# Tuning an antibody Fv against an HPt domain-containing protein

The target is an HPt domain-containing protein from Flavobacteriaceae, possibly a single domain of it: MEQPNLNYVHKLADGNTEFLNQFISIIKSEFPEENETYINAVNAKDNKASAEIVHKLKHKFNILGLEKAYGLAVTYEEQLLKGTYDLHTEFKLILEKITTYLKTI

The starting binder is an antibody Fv: VH: EVQLVQSGAEVKKPGESLRISCKGSGYDFSSRFIEWVRQMPGKGLEWMGDIYAERNTITYSPSFQGHVTISADKSISTAYLQWSSLKASDTAMYYCARTNRNFPLAFAYWGQGTLVTVSS VL: DIVMTQTPLSLPVTPGEPASISCKSSQSLFFEILGLEMLTWYLQKPGQSPQLLIYWASNRFSGVPDRFSGSGSGTDFTLKISRVEAEDVGVYYCQNNFIWHDTFGQGTKLEIK

Computed backbone of the complex, before any changes:
């Protein structure tokens, strides 16, 4: 079972503690707004806006080491452009896991 | 001065175990990733995986997961690459490398390489 | 994993002439948070360990002669040598640094003809 982690962020920082803290701060700042944007876009059934925000969120999945979630997001983005929302429940569970994780760091 | 010094060349038979080493100096070893790269004879570079010794965080390339073990001993600033049972196809040059904090993720420092020869 | 494809694989060059090496990735290497192209170039001279030439697609590493330049964005990247010298012989590799699995191109062998 894959879990969010900071392995990629540590690698990117390469021992630079100030950069590490700034990068974590950016993720913690951006993710809640992106999560809200996703919920609003899906509630509005706005296919383009939904796909665009999923596109942004999948890169945060990569940053947080969520490889399987990234793959799901790639598929979901394509479905959203066609107006299919079948992965919404699973995608929302991933967002909730990330939300919980970010409180611990 | 940052240096990565690797253990010497090895000649082994299939089925034997082996551990090669990469000793880092001139920096805080445990706070940096050590990267492992394979180069088979006449072939290109292949990323194998890495280790962050401070937290013992290890990542493997899918091609190498389960085939090698990456480890470190931070008390002596040394990373290891280990096989429990060598195959002839493990014959290669093995490099360790490290990133530079000013050029994140680029491998700025490389060891001299360890040639491993596995033959009957 | 991101696949890195280099062309040509073999590049014979007359000394003093320019050389150009292409590297294409299977997906974009643009890291939006940093605004950087996460593409690195290395040279491996005969019998030596690889050495860093270019980071972030276009930045020369310390001590690298200015005849080396990198360019490109997204999925398409180029390494150029304005005037090839005998010491430039070796194998050139591009490397993806975008995600946590650092993949290399196949290499381009530059040789004097």
């Amino acid at each position: 079972m894959e879990q969010p982690n900071l392995n990629y962020v540590h690698k990117l920082a390469d021992g630079n503690t100030e950069f590490l803290n700034q990068f974590i701060s950016i993720i913690k700042s951006e993710f809640p707004e992106e999560n809200e944007t996703y919920i609003n876009a899906v509630n509005a059934k706005d296919n383009k806006a939904s796909a665009e925000i999923v596109h942004k969120l999948k890169h945060k999945f990569n940053i947080l080491g969520l490889e399987k979630a990234y793959g799901l997001a790639v598929t979901y983005e394509e479905q959203l452009l066609k107006g299919t929302y079948d992965l919404h429940t699973e995608f929302k569970l991933i967002l909730e896991k990330i939300t919980t994780y970010l409180k611990t760091i | 001065e940052v240096q990565l010094v690797q253990s010497g060349a090895e000649v082994k038979k299939p089925g034997e175990s082996l551990r090669i080493s990469c000793k880092g100096s001139g920096y805080d070893f445990s706070s940096r990733f050590i990267e492992w790269v394979r180069q088979m004879p006449g072939k290109g570079l292949e990323w194998m995986g890495d280790i962050y010794a401070e937290r013992n965080t290890i990542t493997y390339s899918p091609s190498f997961q389960g085939h090698v073990t990456i480890s470190a001993d931070k008390s002596i600033s040394t990373a290891y690459l280990q096989w429990s049972s060598l195959k002839a196809s493990d014959t290669a040059m093995y490099y360790c490398a490290r990133t530079n904090r000013n050029f994140p993720l680029a491998f700025a420092y490389w060891g001299q390489g360890t040639l491993v020869t596995v033959s009957s | 994993d991101i696949v890195m494809t280099q062309t040509p694989l073999s590049l014979p060059v007359t000394p003093g002439e320019p050389a150009s090496i292409s590297c294409k990735s299977s997906q974009s290497l643009f890291f939006e948070i940093l605004g950087l192209e996460m593409l690195t170039w290395y040279l491996q001279k005969p019998g030596q360990s690889p050495q860093l030439l270019i980071y972030w697609a276009s930045n020369r590493f310390s001590g690298v002669p200015d005849r080396f330049s990198g360019s490109g964005s997204g999925t398409d990247f180029t390494l150029k040598i304005s005037r090839v010298e005998a010491e430039d012989v070796g194998v050139y590799y591009c490397q993806n640094n975008f995600i946590w699995h650092d993949t290399f191109g196949q290499g381009t062998k530059l040789e004097i003809k």

Binder residues are labelled HC (heavy chain) or LC (light chain), and unlabelled residues belong to the target. Numbering runs sequentially along each chain. All structures and binding changes here are computed predictions, not laboratory observations.

The site is mostly helical. In the starting model, Lys11 forms salt bridges with HC Glu35, HC Asp50 and LC Asp102, while Asp14, in a neighbouring loop, meets CDR-H1 and CDR-H3. Tyr8, Leu12, Phe19, Phe23 and Ile63 offer a hydrophobic surface. Each variant is compared with the baseline, the best design so far.

## 1. LC Q27M + H101K

With LC Q27M + H101K, the Fv is predicted to bind about as tightly as the baseline. In CDR-L1, methionine trades a hydrogen bond to Tyr70 for packing against it. In CDR-L3, lysine turns a glancing contact with Glu67 into a salt bridge, perhaps gaining little over the cost of shedding water. Neither change is kept.

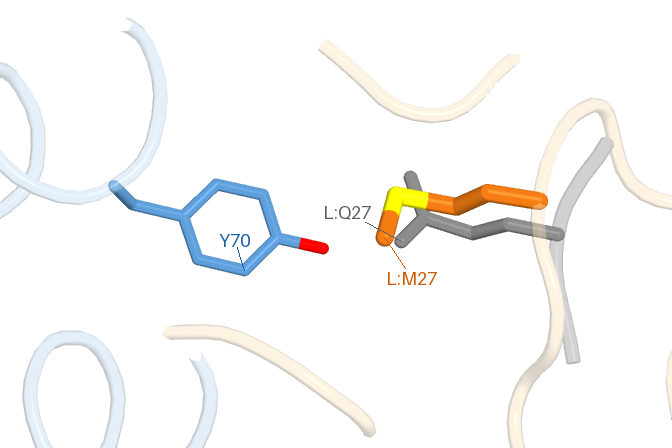
LC Q27M beside Tyr70, with the old side chain gray, the new one orange and the target's residue blue. Each close-up shows one of several predicted models, with close polar atoms joined by dashes; only those that persist from model to model count as bonds in the text.

## 2. HC N100L + LC F98I

HC N100L + LC F98I is predicted to reduce affinity. In the baseline, HC Asn100 in CDR-H3 grazes Asp14, and LC Phe98 in CDR-L3 makes a backbone hydrogen bond to Tyr8. The variant cannot be placed reliably on the target, so contacts cannot explain the loss. The baseline stands.

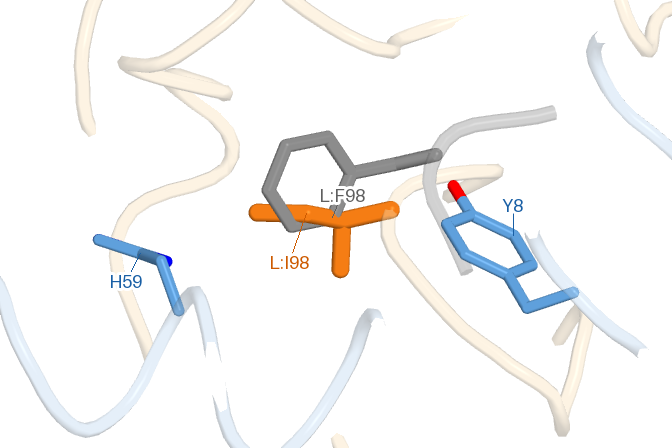
LC F98I with the target's Tyr8 and His59.

## 3. HC T57I + LC F98L + LC W100Y

HC T57I + LC F98L + LC W100Y likely disfavors complex formation. Beforehand, HC Thr57 in CDR-H2 rests on Asn7, LC Phe98 bonds to Tyr8, and LC Trp100 lies against Tyr8, Asn62 and Glu67. The new arrangement is too uncertain to blame any one change, and all are dropped.

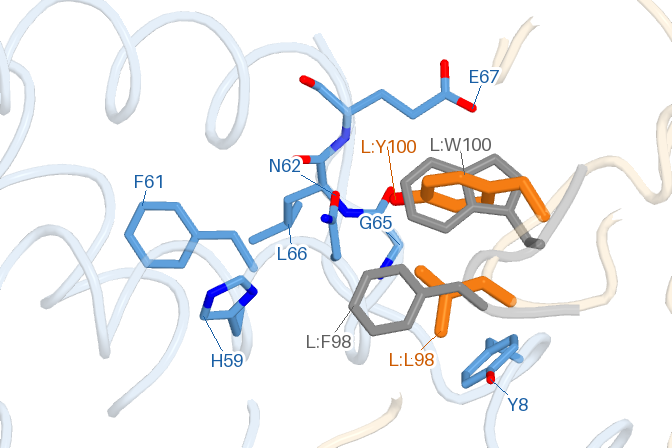
LC W100Y + F98L near Tyr8, His59, Asn62 and Glu67.

## 4. LC F31H + I33M

With LC F31H + I33M, the modelled Fv binds more tightly. In CDR-L1, LC Phe31 lies against Tyr8, Leu12, Phe23 and Ile63; histidine keeps Ile63, meets His59 and hydrogen-bonds to Asn62. LC Met33 retains isoleucine's contacts with Phe23 and Ile63 and extends to Ile27 and Lys60.

Between them, LC Glu32 gains a hydrogen bond to His55. A polar ring and a longer, flexible chain may suit this partly polar surface. Both changes enter the baseline.

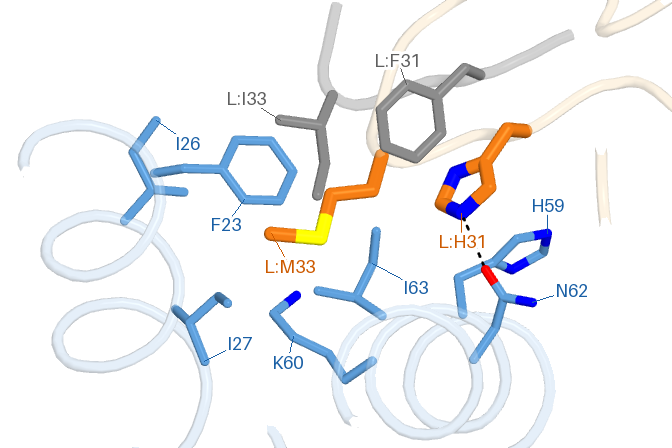
LC F31H + I33M among Phe23, Ile27, His59, Lys60, Asn62 and Ile63.

## 5. HC R32N + LC H31L

HC R32N + LC H31L is predicted to lower affinity relative to the baseline. In CDR-H1, the short, neutral asparagine hardly reaches Asp14, giving up arginine's salt bridge and hydrogen bond. LC Leu31 touches Leu12 and Ile63 but cannot replace histidine's hydrogen bond to Asn62, and LC Glu32 lets go of His55. Lost polar contacts on either chain could be responsible. Neither change stays.

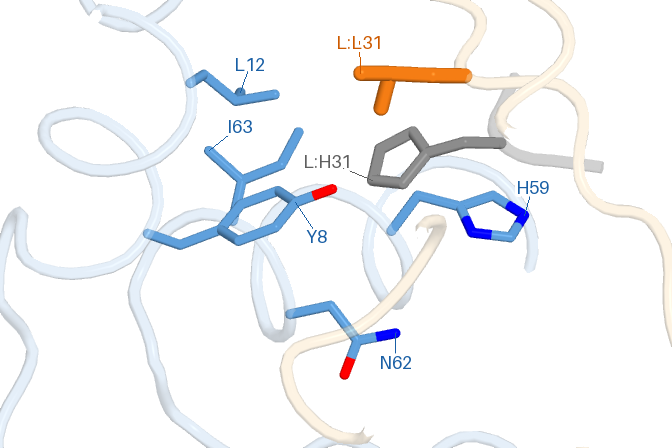
LC H31L with Leu12, His59, Asn62 and Ile63.

## 6. HC R32H + LC W100Y

HC R32H + LC W100Y is expected to favor complex formation. HC His32 hydrogen-bonds to both the backbone and side chain of Asp14, while HC Arg98 takes over the salt bridge. Where LC Trp100 lies along Asn62 and Gly65 through Glu67, tyrosine settles against Asn7, Tyr8 and Lys11.

Both changes are kept. LC W100Y also appears in the unsuccessful variant 3, so its value may depend on its surroundings.

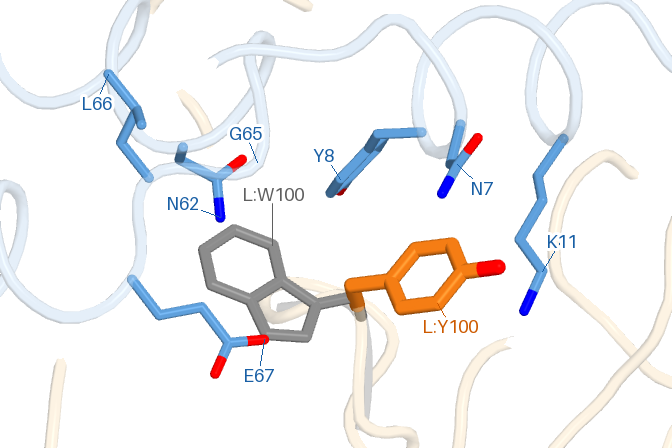
LC W100Y with Asn7, Tyr8, Lys11, Asn62 and Glu67.

## 7. HC E35Q + HC D50E + LC Q27S

With HC E35Q + HC D50E + LC Q27S, predicted binding is looser. HC Glu50 preserves its salt bridge to Lys11, but neutral HC Gln35 cannot. LC Ser27 gives up only a faint contact with Tyr70. Removing a charge beside Lys11 is a plausible cause, although LC His31 also loses His59 and Asn62. The baseline is unchanged.

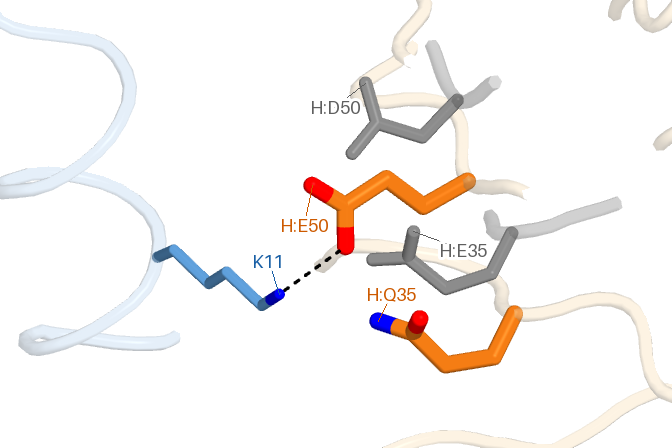
HC E35Q + D50E around Lys11.

## 8. HC L105Y + LC I99L + LC Y100Q

HC L105Y + LC I99L + LC Y100Q is predicted to reduce affinity sharply. In the baseline, HC Leu105 in CDR-H3 nestles against Tyr8, Lys11 and Leu12, LC Tyr100 covers the same helix, and LC Ile99 touches Glu67. No dependable structure emerges, so crowding by the new tyrosine and loss of the old ring are only guesses. All three changes are discarded.

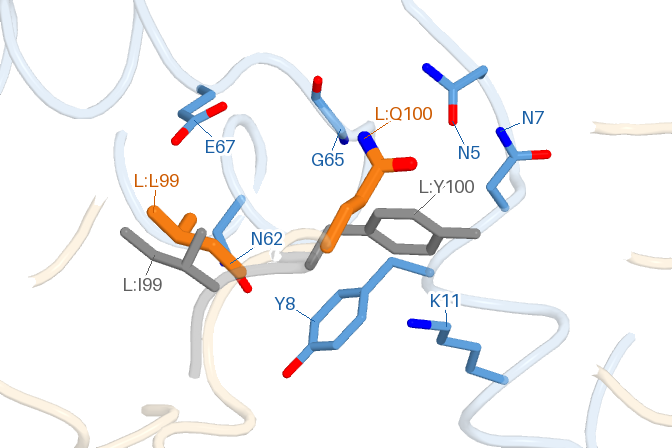
LC Y100Q + I99L near Asn7, Tyr8, Lys11 and Glu67.

## 9. HC R98S + LC M33L

HC R98S + LC M33L likely works against complex formation. Serine removes the salt bridge from CDR-H3 to Asp14. Leucine keeps methionine's contacts with Phe23 and Ile63 but no longer reaches Lys60. The missing charge, the shorter reach or both could matter, and the baseline stays.

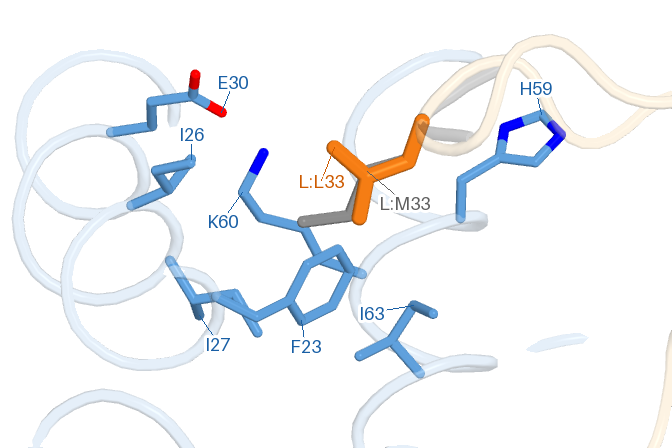
LC M33L with Phe23, Lys60 and Ile63.

## 10. HC D50Y + HC R98N + LC I99Y

With HC D50Y + HC R98N + LC I99Y, the Fv is expected to bind more loosely. HC Tyr50 touches Lys11 without pairing with its charge, and HC Asn98 loses the salt bridge to Asp14. LC Tyr99 meets Tyr8 and Asn62 in place of Glu67. The new packing apparently cannot repay the lost charge pairing, and nothing is carried forward.

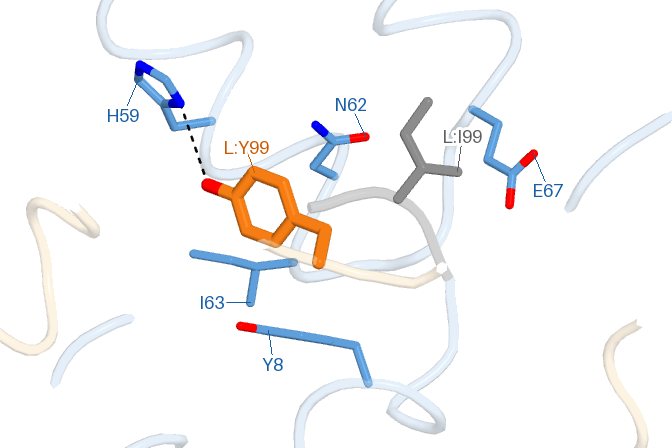
LC I99Y with Tyr8, Asn62 and Glu67.

## 11. HC L105G + LC I99L

HC L105G + LC I99L is predicted to cut affinity severely. Glycine removes the side chain that covers Tyr8, Lys11 and Leu12, while the LC change reshapes a residue touching Glu67. Again there is no trustworthy structure, and both are dropped. Losing HC Leu105 is the natural suspect here and in variant 8, but both also carry LC I99L.

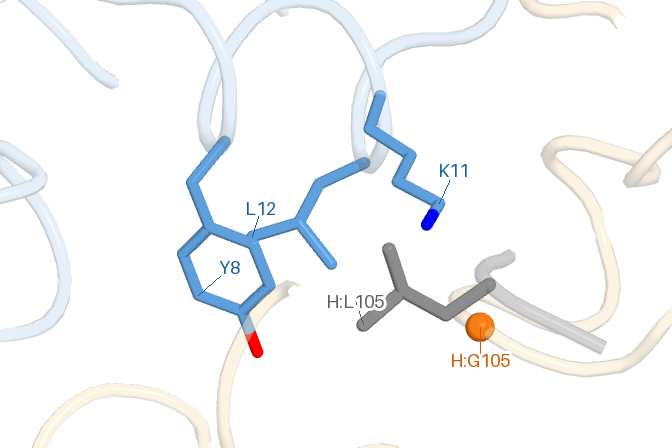
HC L105G facing Tyr8, Lys11 and Leu12.

## 12. HC Y52L + LC I99T

HC Y52L + LC I99T is predicted to favor complex formation. In CDR-H2, leucine rests on His10 as tyrosine does. The smaller, polar LC Thr99 leaves Glu67 and only brushes Tyr8 and Asn62. LC Asp1 also no longer sits close to Glu67, which may ease repulsion, but the contacts offer little other explanation. Both changes join the baseline.

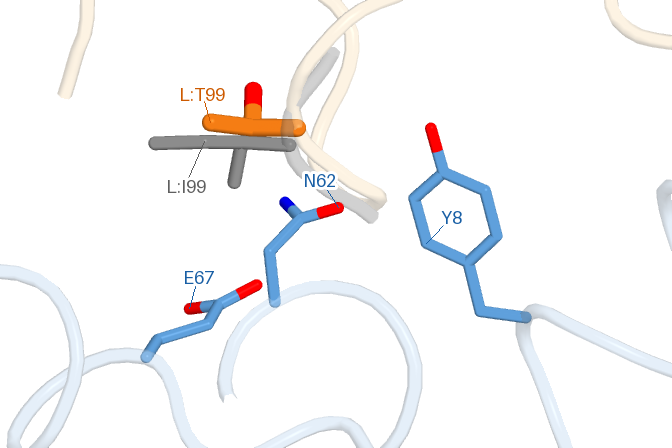
LC I99T near Tyr8, Asn62 and Glu67.

## 13. HC F33E + LC L34P

With HC F33E + LC L34P, computed binding is far looser. In CDR-H1, glutamate still touches Lys11 but loses phenylalanine's contact with His10. In CDR-L1, proline abandons leucine's packing against Leu12 and Phe23 and may distort the loop, where LC Met33 also slips off Lys60. Both changes strip away hydrophobic contact, and neither is kept.

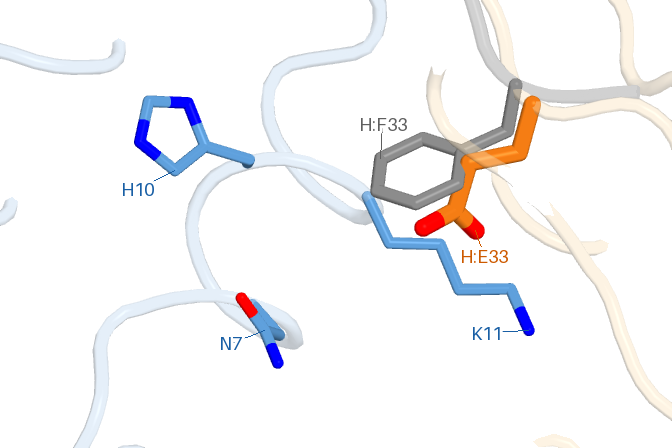
HC F33E beside Asn7, His10 and Lys11.

## 14. HC T57I + R101Y + P104K

HC T57I + R101Y + P104K is predicted to enhance affinity. In CDR-H3, HC Tyr101 keeps arginine's backbone hydrogen bond to Asp14 and adds packing against Ala13, Asn16 and Phe19. HC Lys104 meets Phe19, whereas proline touches Leu12. HC Ile57 turns a marginal contact with Asn7 into packing against Asn7 and His10, though HC Leu52 leaves His10.

HC Ser31 also gains a backbone hydrogen bond with Gly15. Broader coverage of the target's loop may explain the gain, and all three changes are carried forward.

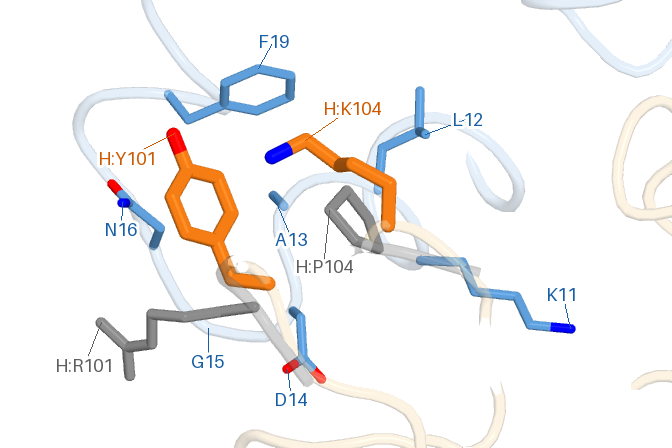
HC R101Y + P104K with Leu12, Ala13, Asp14, Asn16 and Phe19.

## 15. HC Y101N + L105F

HC Y101N + L105F likely disfavors complex formation. Asparagine retains the backbone bond to Asp14 but loses the ring's contacts with Ala13, Asn16 and Phe19. Phenylalanine touches Tyr8, Lys11 and Leu12 just as leucine does. The lost ring is the simplest explanation, though extra bulk at HC 105 could contribute. The baseline holds.

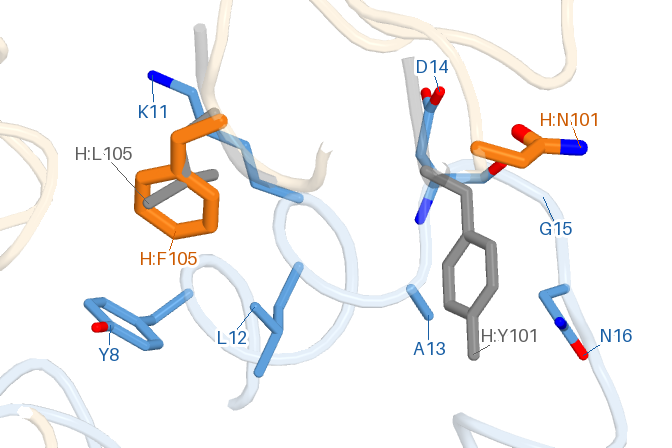
HC Y101N + L105F with Tyr8, Lys11, Leu12, Ala13, Asp14 and Asn16.

## 16. HC A53S + LC F98L

With HC A53S + LC F98L, the Fv is predicted to bind much like the baseline. Neither residue at HC 53 in CDR-H2 makes lasting contact with the target. LC Leu98 keeps the backbone hydrogen bonds to Tyr8 and Asn62 but sheds the ring's packing against His59, Asn62 and Tyr70. New contacts elsewhere, such as LC Met33 with Ile26, may compensate. Neither change is adopted.

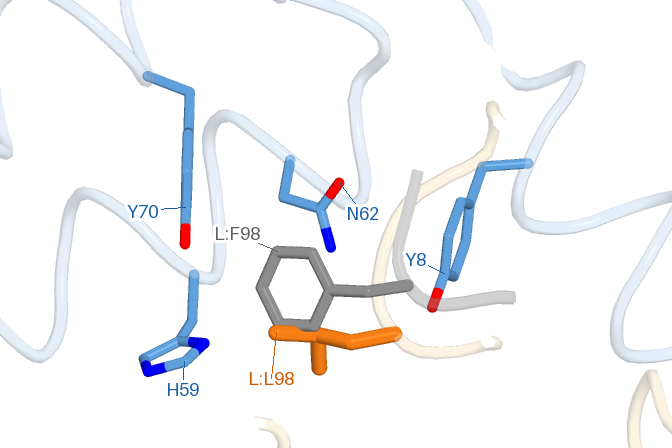
LC F98L with Tyr8, His59, Asn62 and Tyr70.

## The resulting design

The best design is variant 14, which carries HC R32H + Y52L + T57I + R101Y + P104K and LC F31H + I33M + I99T + W100Y. It is predicted to bind far better than the start, and its interface is modelled with confidence.

Its sequence is: VH: EVQLVQSGAEVKKPGESLRISCKGSGYDFSSHFIEWVRQMPGKGLEWMGDILAERNIITYSPSFQGHVTISADKSISTAYLQWSSLKASDTAMYYCARTNYNFKLAFAYWGQGTLVTVSS VL: DIVMTQTPLSLPVTPGEPASISCKSSQSLFHEMLGLEMLTWYLQKPGQSPQLLIYWASNRFSGVPDRFSGSGSGTDFTLKISRVEAEDVGVYYCQNNFTYHDTFGQGTKLEIK

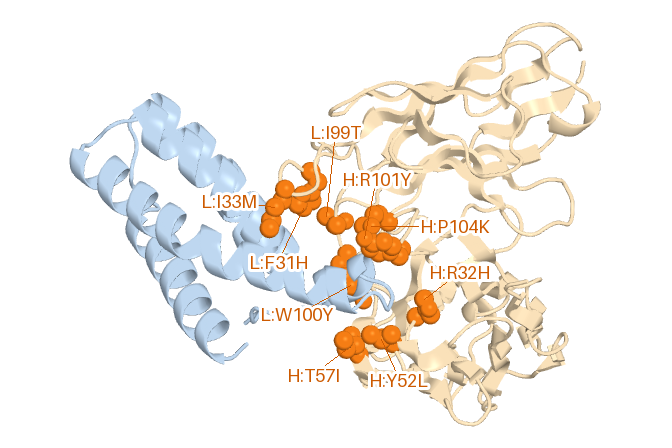
The whole complex, with the target pale blue, the binder pale orange and side chains that differ from the start as orange spheres.

## What this target wants

Because every variant combines changes, preferences at single positions are inferences. Context matters too: each change in the unsuccessful variant 3 later appears in a neutral or improved design.

The predictions favor charge partners for two target residues. Lys11 takes the acids HC Glu35, HC Asp50 and LC Asp102. Asp14 takes HC Arg98, supported by hydrogen bonds from HC His32 and HC Thr99.

Around these, they favor close packing: HC Leu105 and aromatic LC Tyr100 against Tyr8 and Lys11, HC Phe33 and HC Ile57 against His10, and a ring at HC 101 beside Phe19. In CDR-L1, they favor a polar ring at LC 31 near Asn62, a long, flexible hydrophobic chain at LC 33 between Phe23 and Lys60, and leucine at LC 34 over Leu12. LC 98 contributes backbone hydrogen bonds, and its ring may be dispensable.

The changes to avoid are those that neutralize the partners of Lys11 or Asp14 or disturb the central packing. The largest predicted losses come in variants that replace HC Leu105 alongside LC I99L, or HC Phe33 together with LC Leu34.